A protein surface that mixes greasy side chains with charged ones poses an awkward chemical problem. Covering the greasy parts is favorable, but any charge stripped of water along the way needs a new partner. A nanobody faced that problem here against the human protein Abitram.

Target sequence: MATEPEAAEPVVPSLVDRYFTRWYKPDVKGKFCEDHCILQHSNRICVITLAESHPVLQSGKTIKSISYQISTNCSRLQNKVSGKFKRGAQFLTELAPLCKIYCSDGEEYTVSSCVRGRLMEVNENILHKPSILQEKPSTEGYIAVVLPKFEESKSITEGLLTQKQYEEVMVKRINATTATS

Starting nanobody: EVQLVESGGGVVQPGGSLRLSCAASGFFFGMDIAYWYRQAAGIERELIARIILQIFRSYVDSVKGRFTISRDNSENTMYLQMNSLRAEDTGLYYCAKLDFFDDEGFDIIWGQGTLVTVSS

Computed backbone of the complex, before any changes:
């Protein structure tokens, strides 16, 4: 594990913040607060994570299980990356489901790619210890790694929010919940 | 040109440990996505560990908790620390890295392999 502590502004930014730009997709598939955070590396690799406001990451939420089986005929675990299998990596659209999270309260959440590209890897560790997703969502708790095509690397962020834009969404949500209605 | 050379294999008793090394030369874009594979006799190579951007690590179920992949930032070297070794871990161990700067796809660059034998 190679995480460094996140610092307010003493000396060194977190490892994630040193190497990645954070992009956000709020309310994925119209599901309120089901926000995703995409960590974009300068080499174009994108890591799909949950944004910290996601319901699964809130206090009191307990994950029962996580599955990369998206449908009867589609499992993201069957994705193989090797020198022999350029065609073996699954292609993902922006709304492609990656996994389903089943919580002990009966709620079910679908995590989507949010970026168009080839699936490079899924995080099998969260299958064995789902709490890692909640404890370290932007590091050990990542969902998947996606590689956009080189020529599409600019366009993949067009439907995504910067961190500043996402903070504005969160402010609006707070104002809406505190408003008298 | 990129070459990957594994070392550190050998014969060890069950319960023992080995540390494999993968040294890269001619390597200018790093081991951003790198792997350890193993191949037992009569079986296709299997991915057992990967390290992505020095941060994200994943392992096949059979090695979780026993194997640790790492990389030294000051060396062009990747490691696999193998603890609590079992007879079924016997095989030829390959390091590999992903080359993904092609517009249309990617390829894997392989090392030559280092043999690990776990026998009592």
């Amino acid at each position: 594990m190679a995480t460094e502590p996140e610092a307010a502004e003493p000396v060194v930014p977190s490892l994630v913040d040193r190497y990645f730009t954070r992009w956000y997709k709020p309310d994925v598939k119209g599901k309120f607060c089901e926000d995703h955070c995409i960590l974009q590396h300068s080499n174009r690799i994108c890591v799909i994570t949950l944004a910290e406001s996601h319901p699964v990451l809130q206090s009191g939420k307990t994950i029962k299980s996580i599955s990369y089986q998206i449908s009867t005929n589609c499992s993201r675990l069957q994705n193989k990356v090797s020198g022999k299998f350029k065609r073996g990596a699954q292609f993902l659209t922006e709304l492609a489901p990656l996994c389903k999270i089943y919580c002990s309260d009966g709620e079910e959440y679908t995590v989507s790619s949010c970026v168009r590209g080839r699936l490079m890897e899924v995080n099998e560790n969260i299958l064995h210890k789902p709490s890692i997703l909640q404890e370290k969502p932007s590091t050990e708790g990542y969902i998947a790694v996606v590689l956009p095509k080189f020529e599409e690397s600019k366009s993949i962020t067009e439907g995504l929010l910067t961190q500043k834009q996402y903070e504005e969404v969160m402010v609006k949500r707070i104002n809406a919940t505190t408003a008298t209605s | 040109e990129v070459q990957l050379v594994e070392s550190g294999g050998g014969v060890v008793q069950p319960g023992g440990s080995l540390r494999l090394s993968c040294a890269a030369s001619g390597f200018f874009f790093g081991m951003d996505i790198a792997y350890w594979y193993r191949q037992a006799a009569g079986i296709e190579r299997e991915l057992i560990a990967r390290i992505i951007l020095q941060i994200f690590r994943s392992y096949v179920d059979s090695v979780k908790g026993r194997f640790t992949i790492s990389r030294d930032n000051s060396e062009n070297t990747m490691y696999l620390q193998m603890n609590s070794l079992r007879a079924e871990d016997t095989g030829l161990y390959y390091c590999a890295k992903l080359d993904f700067f092609d517009d249309e796809g990617f390829d894997i660059i392989w090392g030559q392999g280092t043999l690990v034998t776990v026998s009592s």

Every structure and binding outcome below came from computation, with nothing measured by experiment. Residues are numbered sequentially along each chain, without an antibody numbering scheme. All replacements were in the nanobody's binding loops (CDR1, CDR2 and CDR3), and each mutant was built on the running best, initially the starting design.

## Mutant 1

On this prediction, Phe56Leu and Arg57Ile in CDR2, with Phe106Tyr in CDR3, left binding about the same. Neither the starting design nor the mutant settled into a reliable position on the target, so there were no contacts to interpret.

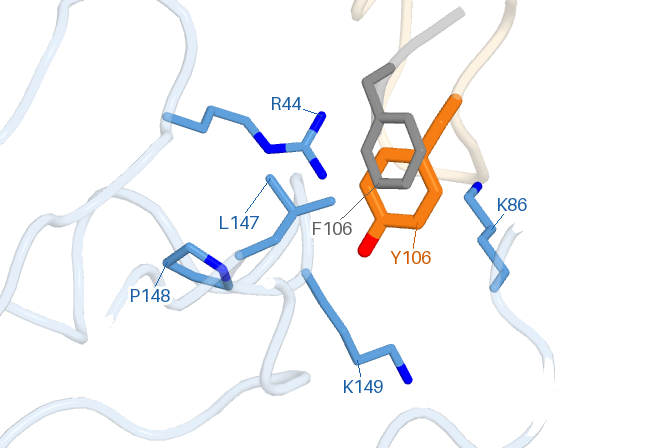
Phe106Tyr is shown with the old binder laid onto the new pose, the old side chain gray, the new one orange, and target residues including Arg44, Lys86 and Leu147 blue. These views use one predicted model apiece and draw its polar contacts as dashes; only those that persist from model to model count as bonds in the text.

## Mutant 2

The change was Ile52Asn, Leu53Tyr and Arg57Leu, all in CDR2, and the predicted hold on the target was looser. Two aliphatic side chains became more polar and a positive charge disappeared, but without a trustworthy pose the cause remained unclear.

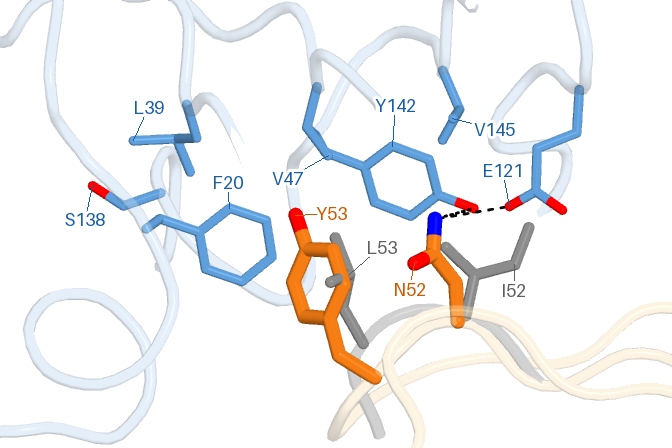
Leu53Tyr and Ile52Asn appear with target Phe20, Val47 and Tyr142, the old binder overlaid on the new pose.

## Mutant 3

The binder carrying Phe100Leu, Phe106Asp and Asp107Trp roughly matched the running best in predicted binding. This reshuffling of rings and charge in CDR3 left its placement uncertain, and it was not kept.

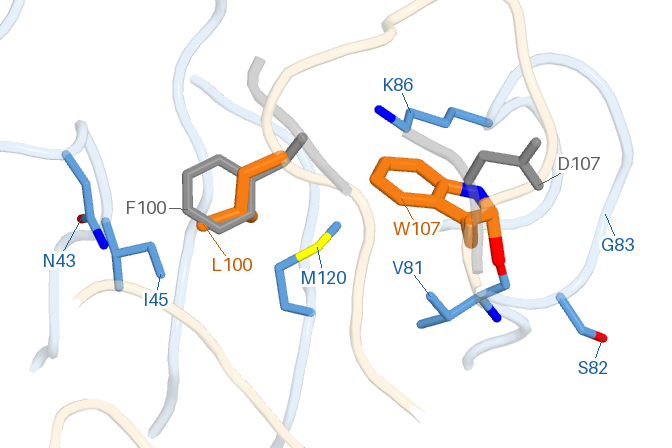
Asp107Trp and Phe100Leu appear with target Ile45, Val81, Lys86 and Met120.

## Mutant 4

In simulations of the complex, the mutant with Arg50Leu in CDR2 and Glu104Trp and Asp107Tyr in CDR3 was predicted to bind less favorably than the running best. Three charges gave way to greasy or aromatic groups, with no dependable contacts to explain the loss.

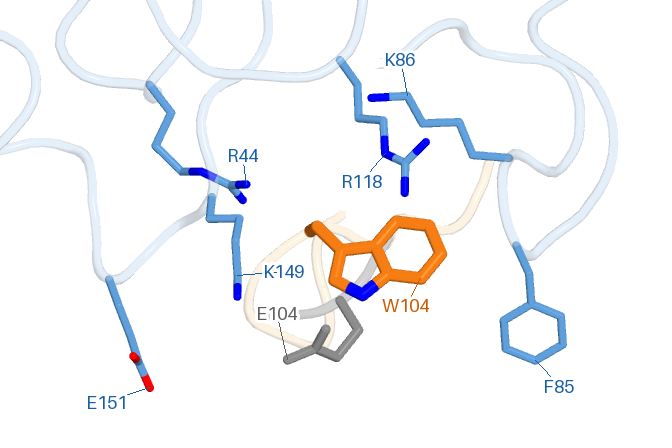
Glu104Trp is drawn with target Arg44, Lys86, Arg118 and Lys149.

## Mutant 5

Leu53His and Phe56Leu in CDR2, with Phe100Leu in CDR3, were predicted to make binding weaker. Two phenyl rings were removed and a polar ring added, but the pose was again too uncertain to say why that hurt. The starting design remained the running best.

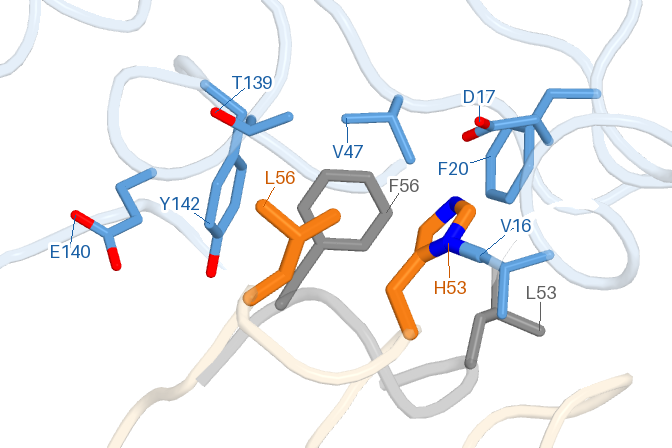
Phe56Leu and Leu53His appear with target Phe20, Val47, Thr139 and Tyr142.

## Mutant 6

With Ile33Phe in CDR1, Ile55Val in CDR2 and Phe100Ile in CDR3, the predicted hold on the target became far tighter. All three were carried forward.

A credible pose emerged where there had been none. The binder's Phe33 lay against target Ile45, Met120 and Val145, and its Ile100 against Met120 and Leu147, all on the target's strands. Its Val55 nestled among target Leu15, Val16 and Phe20. These hydrophobic matches suggested that side-chain shape mattered, since the old residues had been greasy too. No single replacement could be given the credit.

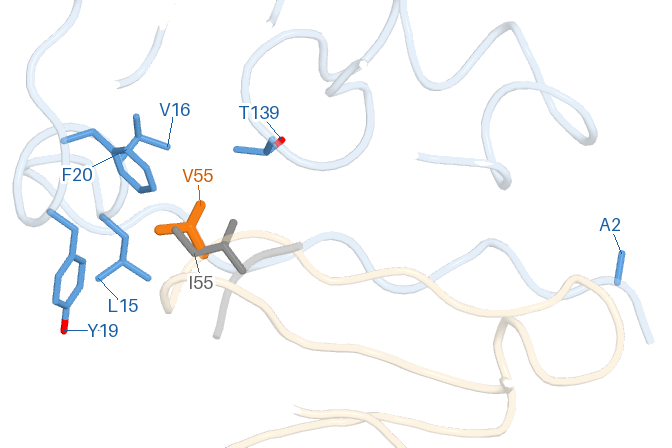
Ile55Val is drawn with target Leu15, Val16, Tyr19 and Phe20.

## Mutant 7

Carrying Arg57Ile in CDR2 with Glu104Asp and Ile108Arg in CDR3, the binder outperformed the running best in predicted binding and took its place.

The binder's Glu104 had only grazed target Lys149. The shorter Asp104 rested against it, plausibly a better fit beside a positive charge, though it also came near the target's negative Glu151. Position 57 gave up a faint contact with target Glu140, while position 108 went from brushing target Val81, Gly83 and Phe85 to brushing Glu121. The three contributions could not be separated.

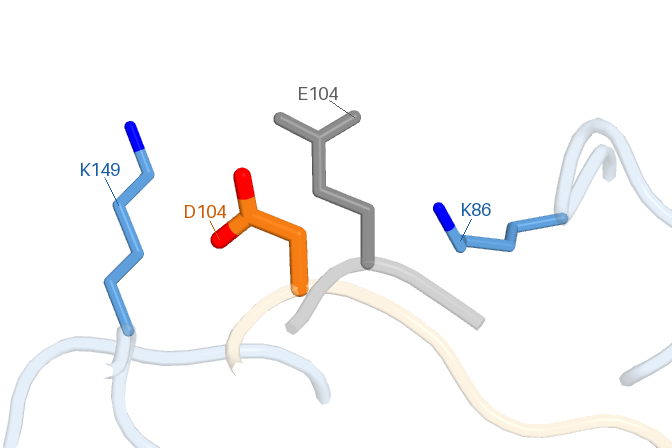
Glu104Asp appears with target Lys86 and Lys149.

## Mutant 8

In simulations, the mutant combining Ile52Leu and Phe56Pro in CDR2 with Asp107Glu in CDR3 was computed to bind far less favorably than the running best, and no reliable pose survived.

The binder's Ile52 and Asp107 had made only light contacts, but its Phe56 had sat against target Phe20, Val47, Thr139 and Tyr142. Proline lacks that broad aromatic face and constrains the backbone, making it the likeliest cause.

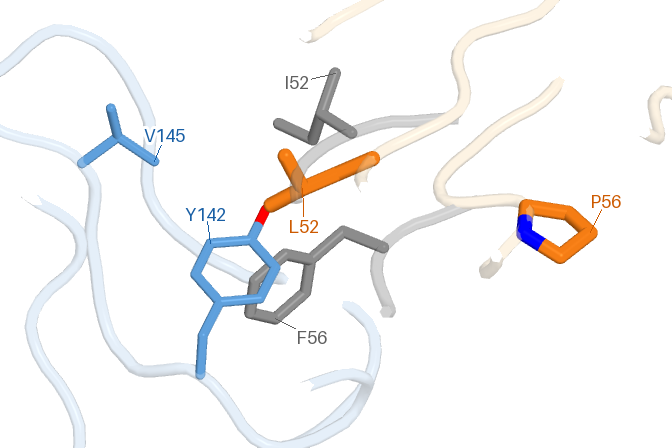
Phe56Pro and Ile52Leu appear with target Tyr142 and Val145, the old binder overlaid on the new pose.

## Mutant 9

On this prediction, Phe33Trp, Leu53Trp and Asp102Glu, one in each loop, made binding much weaker.

The binder's Phe33 had covered target Ile45, Met120 and Val145, its Leu53 had fitted against Phe20, His41 and Ile45, and its Asp102 had formed a salt bridge with Lys86. The mutant could not be placed with confidence. Two tryptophans may have been too bulky for the space around target Ile45.

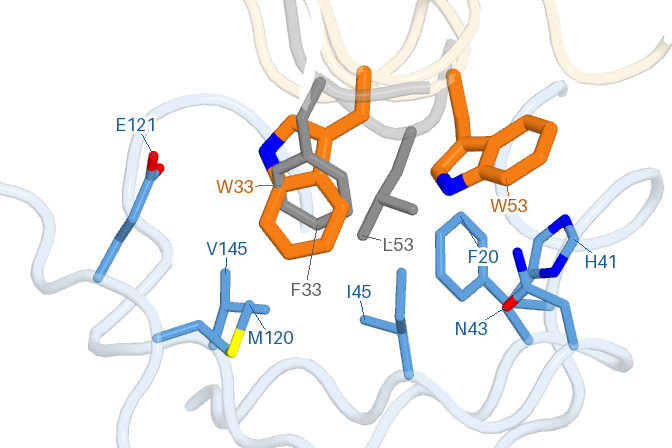
Leu53Trp and Phe33Trp are drawn with target Phe20, His41, Ile45 and Met120.

## Mutant 10

The change was Gln54Glu and Phe56Tyr in CDR2 plus Asp107Glu in CDR3, and the predicted hold was neither clearly tighter nor looser. The running best stayed.

The binder's Glu54 kept the hydrogen bond to target His41. Its Tyr56 kept the old ring's partners and added a hydrogen bond to the backbone of target Ser138, while its Glu107 bonded to the backbone of target Lys84. Elsewhere, new salt bridges formed, but binder Arg50 lost its bridge to target Glu124 and binder Val55 left target Phe20. Gains and losses may have cancelled.

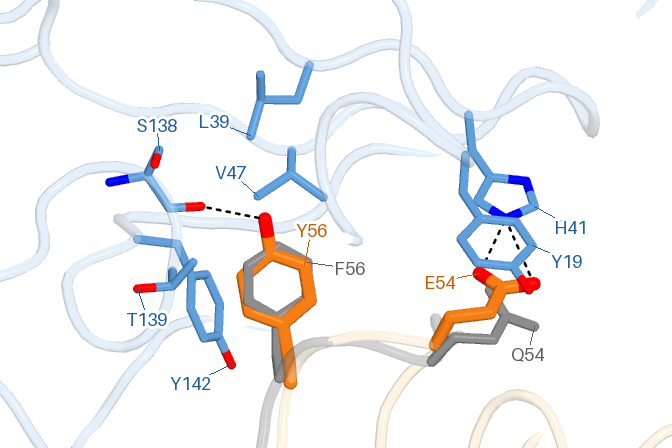
Phe56Tyr and Gln54Glu appear with target Tyr19, His41, Ser138 and Tyr142.

## Mutant 11

The binder carrying Phe28Thr, Gln54Gly and Asp102Pro, one per loop, underperformed the running best in predicted binding.

Position 28 had no lasting target contact in either form. Glycine at 54 gave up the packing against target Tyr19 and the hydrogen bond to His41, and proline at 102 could not keep the salt bridge to target Lys86. Those losses probably outweighed some new packing elsewhere.

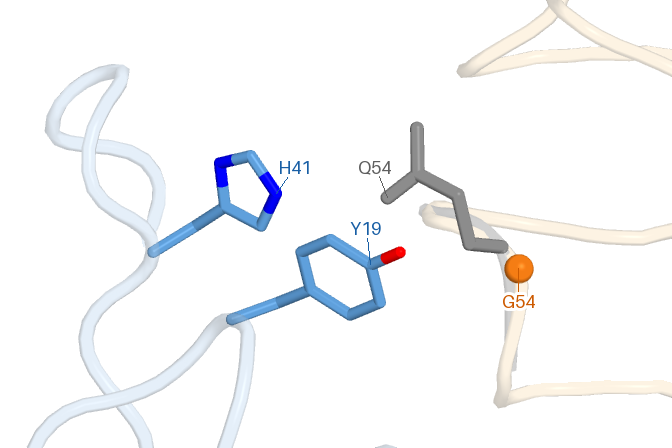
Gln54Gly is drawn with target Tyr19 and His41.

## Mutant 12

In the modelled complex, the mutant with Phe33Trp in CDR1, Arg50His in CDR2 and Asp104Met in CDR3 was expected to bind far less favorably than the running best, and its placement became uncertain.

The binder's Arg50 had paired with target Glu121 and Glu124, a job poorly suited to the shorter, mostly neutral histidine. Methionine removed a negative charge beside target Lys149. Tryptophan at 33 again accompanied a large loss, which hinted at crowding, though it was never tested alone.

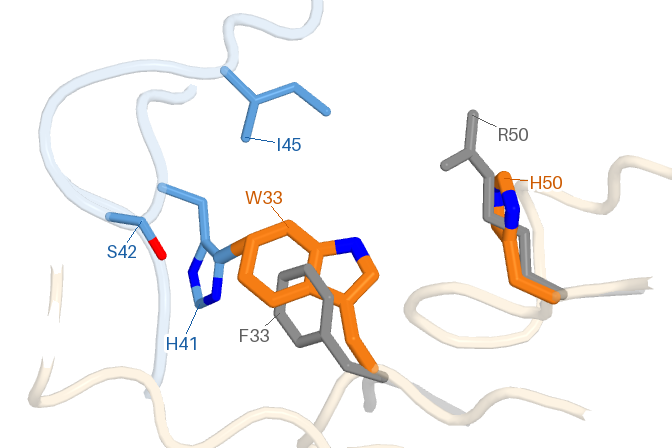
Phe33Trp and Arg50His appear with target His41, Ser42 and Ile45, the old binder overlaid on the new pose.

## Mutant 13

Gln54Ile and Val55Trp in CDR2, with Asp103Thr in CDR3, were predicted to make binding much weaker.

The pose shifted. Where the binder's Val55 had met target Leu15, Val16 and Phe20, Trp55 lay against target Thr139, Glu140 and Tyr142, perhaps because it was too large for the original spot. The binder's Ile54 lost the hydrogen bond to target His41, and its Thr103 kept none of the aspartate's contacts with target Arg44, Lys149 and Phe150.

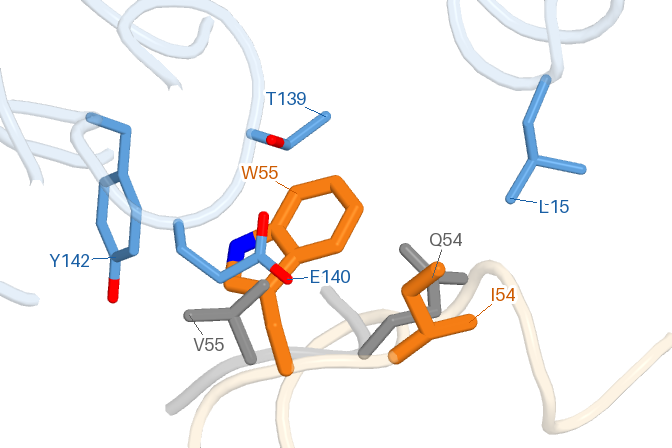
Val55Trp and Gln54Ile appear with target Leu15, Thr139, Glu140 and Tyr142, the old binder overlaid on the new pose.

## Mutant 14

With Met31Ile in CDR1 and Asp107Glu in CDR3, the predicted hold was slightly tighter, and both replacements joined the running best.

Position 31 had no consistent target contact before or after. The binder's Glu107 skimmed target Gly83 and Lys84, as the aspartate had, and just reached Val81. Such faint contacts did not explain the small gain.

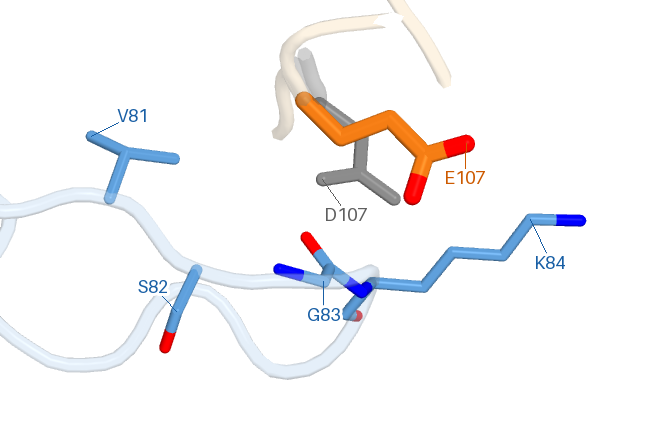
Asp107Glu is drawn with target Val81, Ser82, Gly83 and Lys84.

## Mutant 15

Carrying Gln54Gly and Phe56Arg in CDR2 with Phe101Tyr in CDR3, the binder fell far short of the running best in predicted binding and had no dependable pose.

Glycine again removed the side chain that met target Tyr19 and His41, and tyrosine added a hydroxyl to a ring that had leaned on target Lys84. Arginine put a charge where a ring had covered target Phe20 and Val47, probably a costly mismatch.

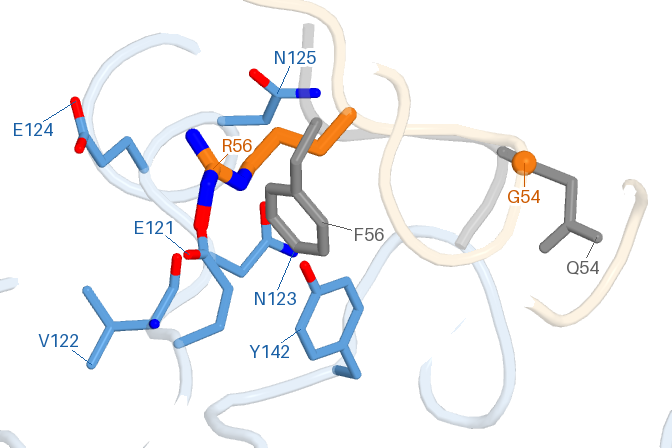
Phe56Arg and Gln54Gly appear with target Glu121, Glu124, Asn125 and Tyr142, the old binder overlaid on the new pose.

## Mutant 16

In simulations, the mutant with Asp32Gly and Tyr35Trp in CDR1 and Phe106Val in CDR3 was predicted to bind far less favorably than the running best.

Hydrogen bonds from binder Asp32 to target Asn43 and from binder Tyr35 to target Glu121 vanished. The smaller Val106 still met target Val81 and Met120 but traded Leu147 for Arg118, and binder Phe33 slipped off target Ile45. Both polar and hydrophobic losses likely contributed.

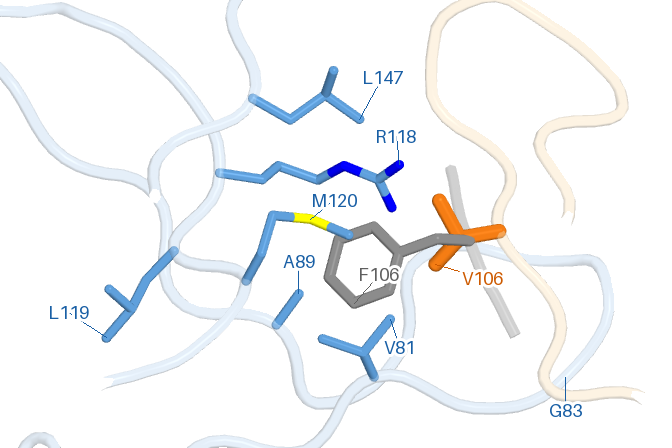
Phe106Val is drawn with target Val81, Arg118, Met120 and Leu147.

## Mutant 17

On this prediction, Ile52Tyr and Phe56Val in CDR2, with Gly105Tyr in CDR3, made binding much weaker.

The binder moved. Its Tyr52 still met target Tyr142 and its Tyr105 found target Phe85, but Val56 abandoned the ring's packing site for a backbone hydrogen bond to target Asn125. Binder Phe33 and Leu53 also left target Met120 and Phe20, respectively. Adding two rings while removing a well-seated one may have spoiled the fit.

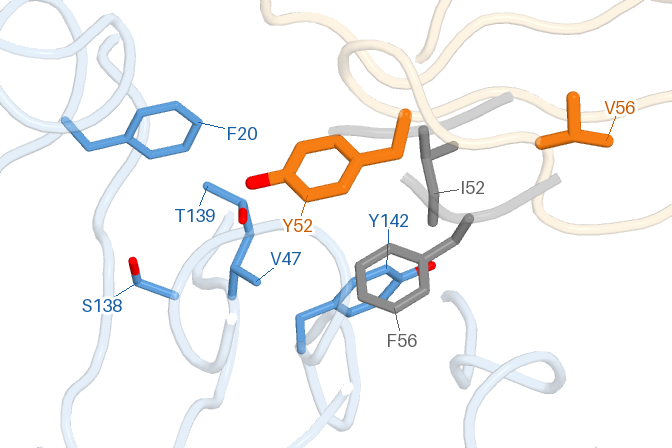
Phe56Val and Ile52Tyr appear with target Phe20, Val47, Thr139 and Tyr142, the old binder overlaid on the new pose.

## What the predictions favored

The overall best was mutant 14: EVQLVESGGGVVQPGGSLRLSCAASGFFFGIDFAYWYRQAAGIERELIARIILQVFISYVDSVKGRFTISRDNSENTMYLQMNSLRAEDTGLYYCAKLDIFDDDGFERIWGQGTLVTVSS

It combined the replacements of mutants 6, 7 and 14 and was predicted to bind far better than the start, though its modelled interface was only moderately certain.

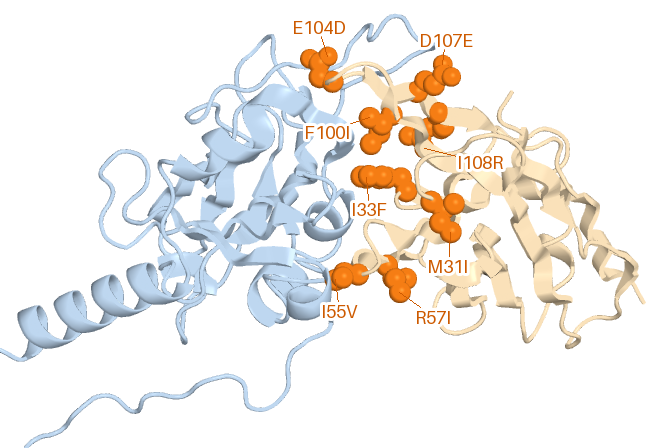
The whole final complex is shown with the target pale blue, the binder pale orange and side chains that differ from the start as orange spheres.

The predictions favored hydrophobic side chains of the right size. Binder Phe33 and Phe106 covered the patch around target Met120, while Leu53, a compact Val55 and an aromatic ring at 56 gathered around target Phe20. Tyrosine appeared tolerable at 56.

They also favored partners for the surrounding polar groups. Binder Tyr35 and Arg50 engaged target Glu121, and binder Asp32, Gln54 and Ser58 hydrogen-bonded to target Asn43, His41 and Asn125, respectively. An acidic CDR3 suited the target's basic residues, with binder Asp103 against Lys149 and binder Asp104 bridging to Lys86 and Arg118.

Because replacements always came in groups, the warnings remained inferences. The predictions argued against tryptophan at 33, 35, 53 or 55, against losing the ring at 56, and against stripping the polar side chains from 32, 50, 54 or the acidic stretch of CDR3.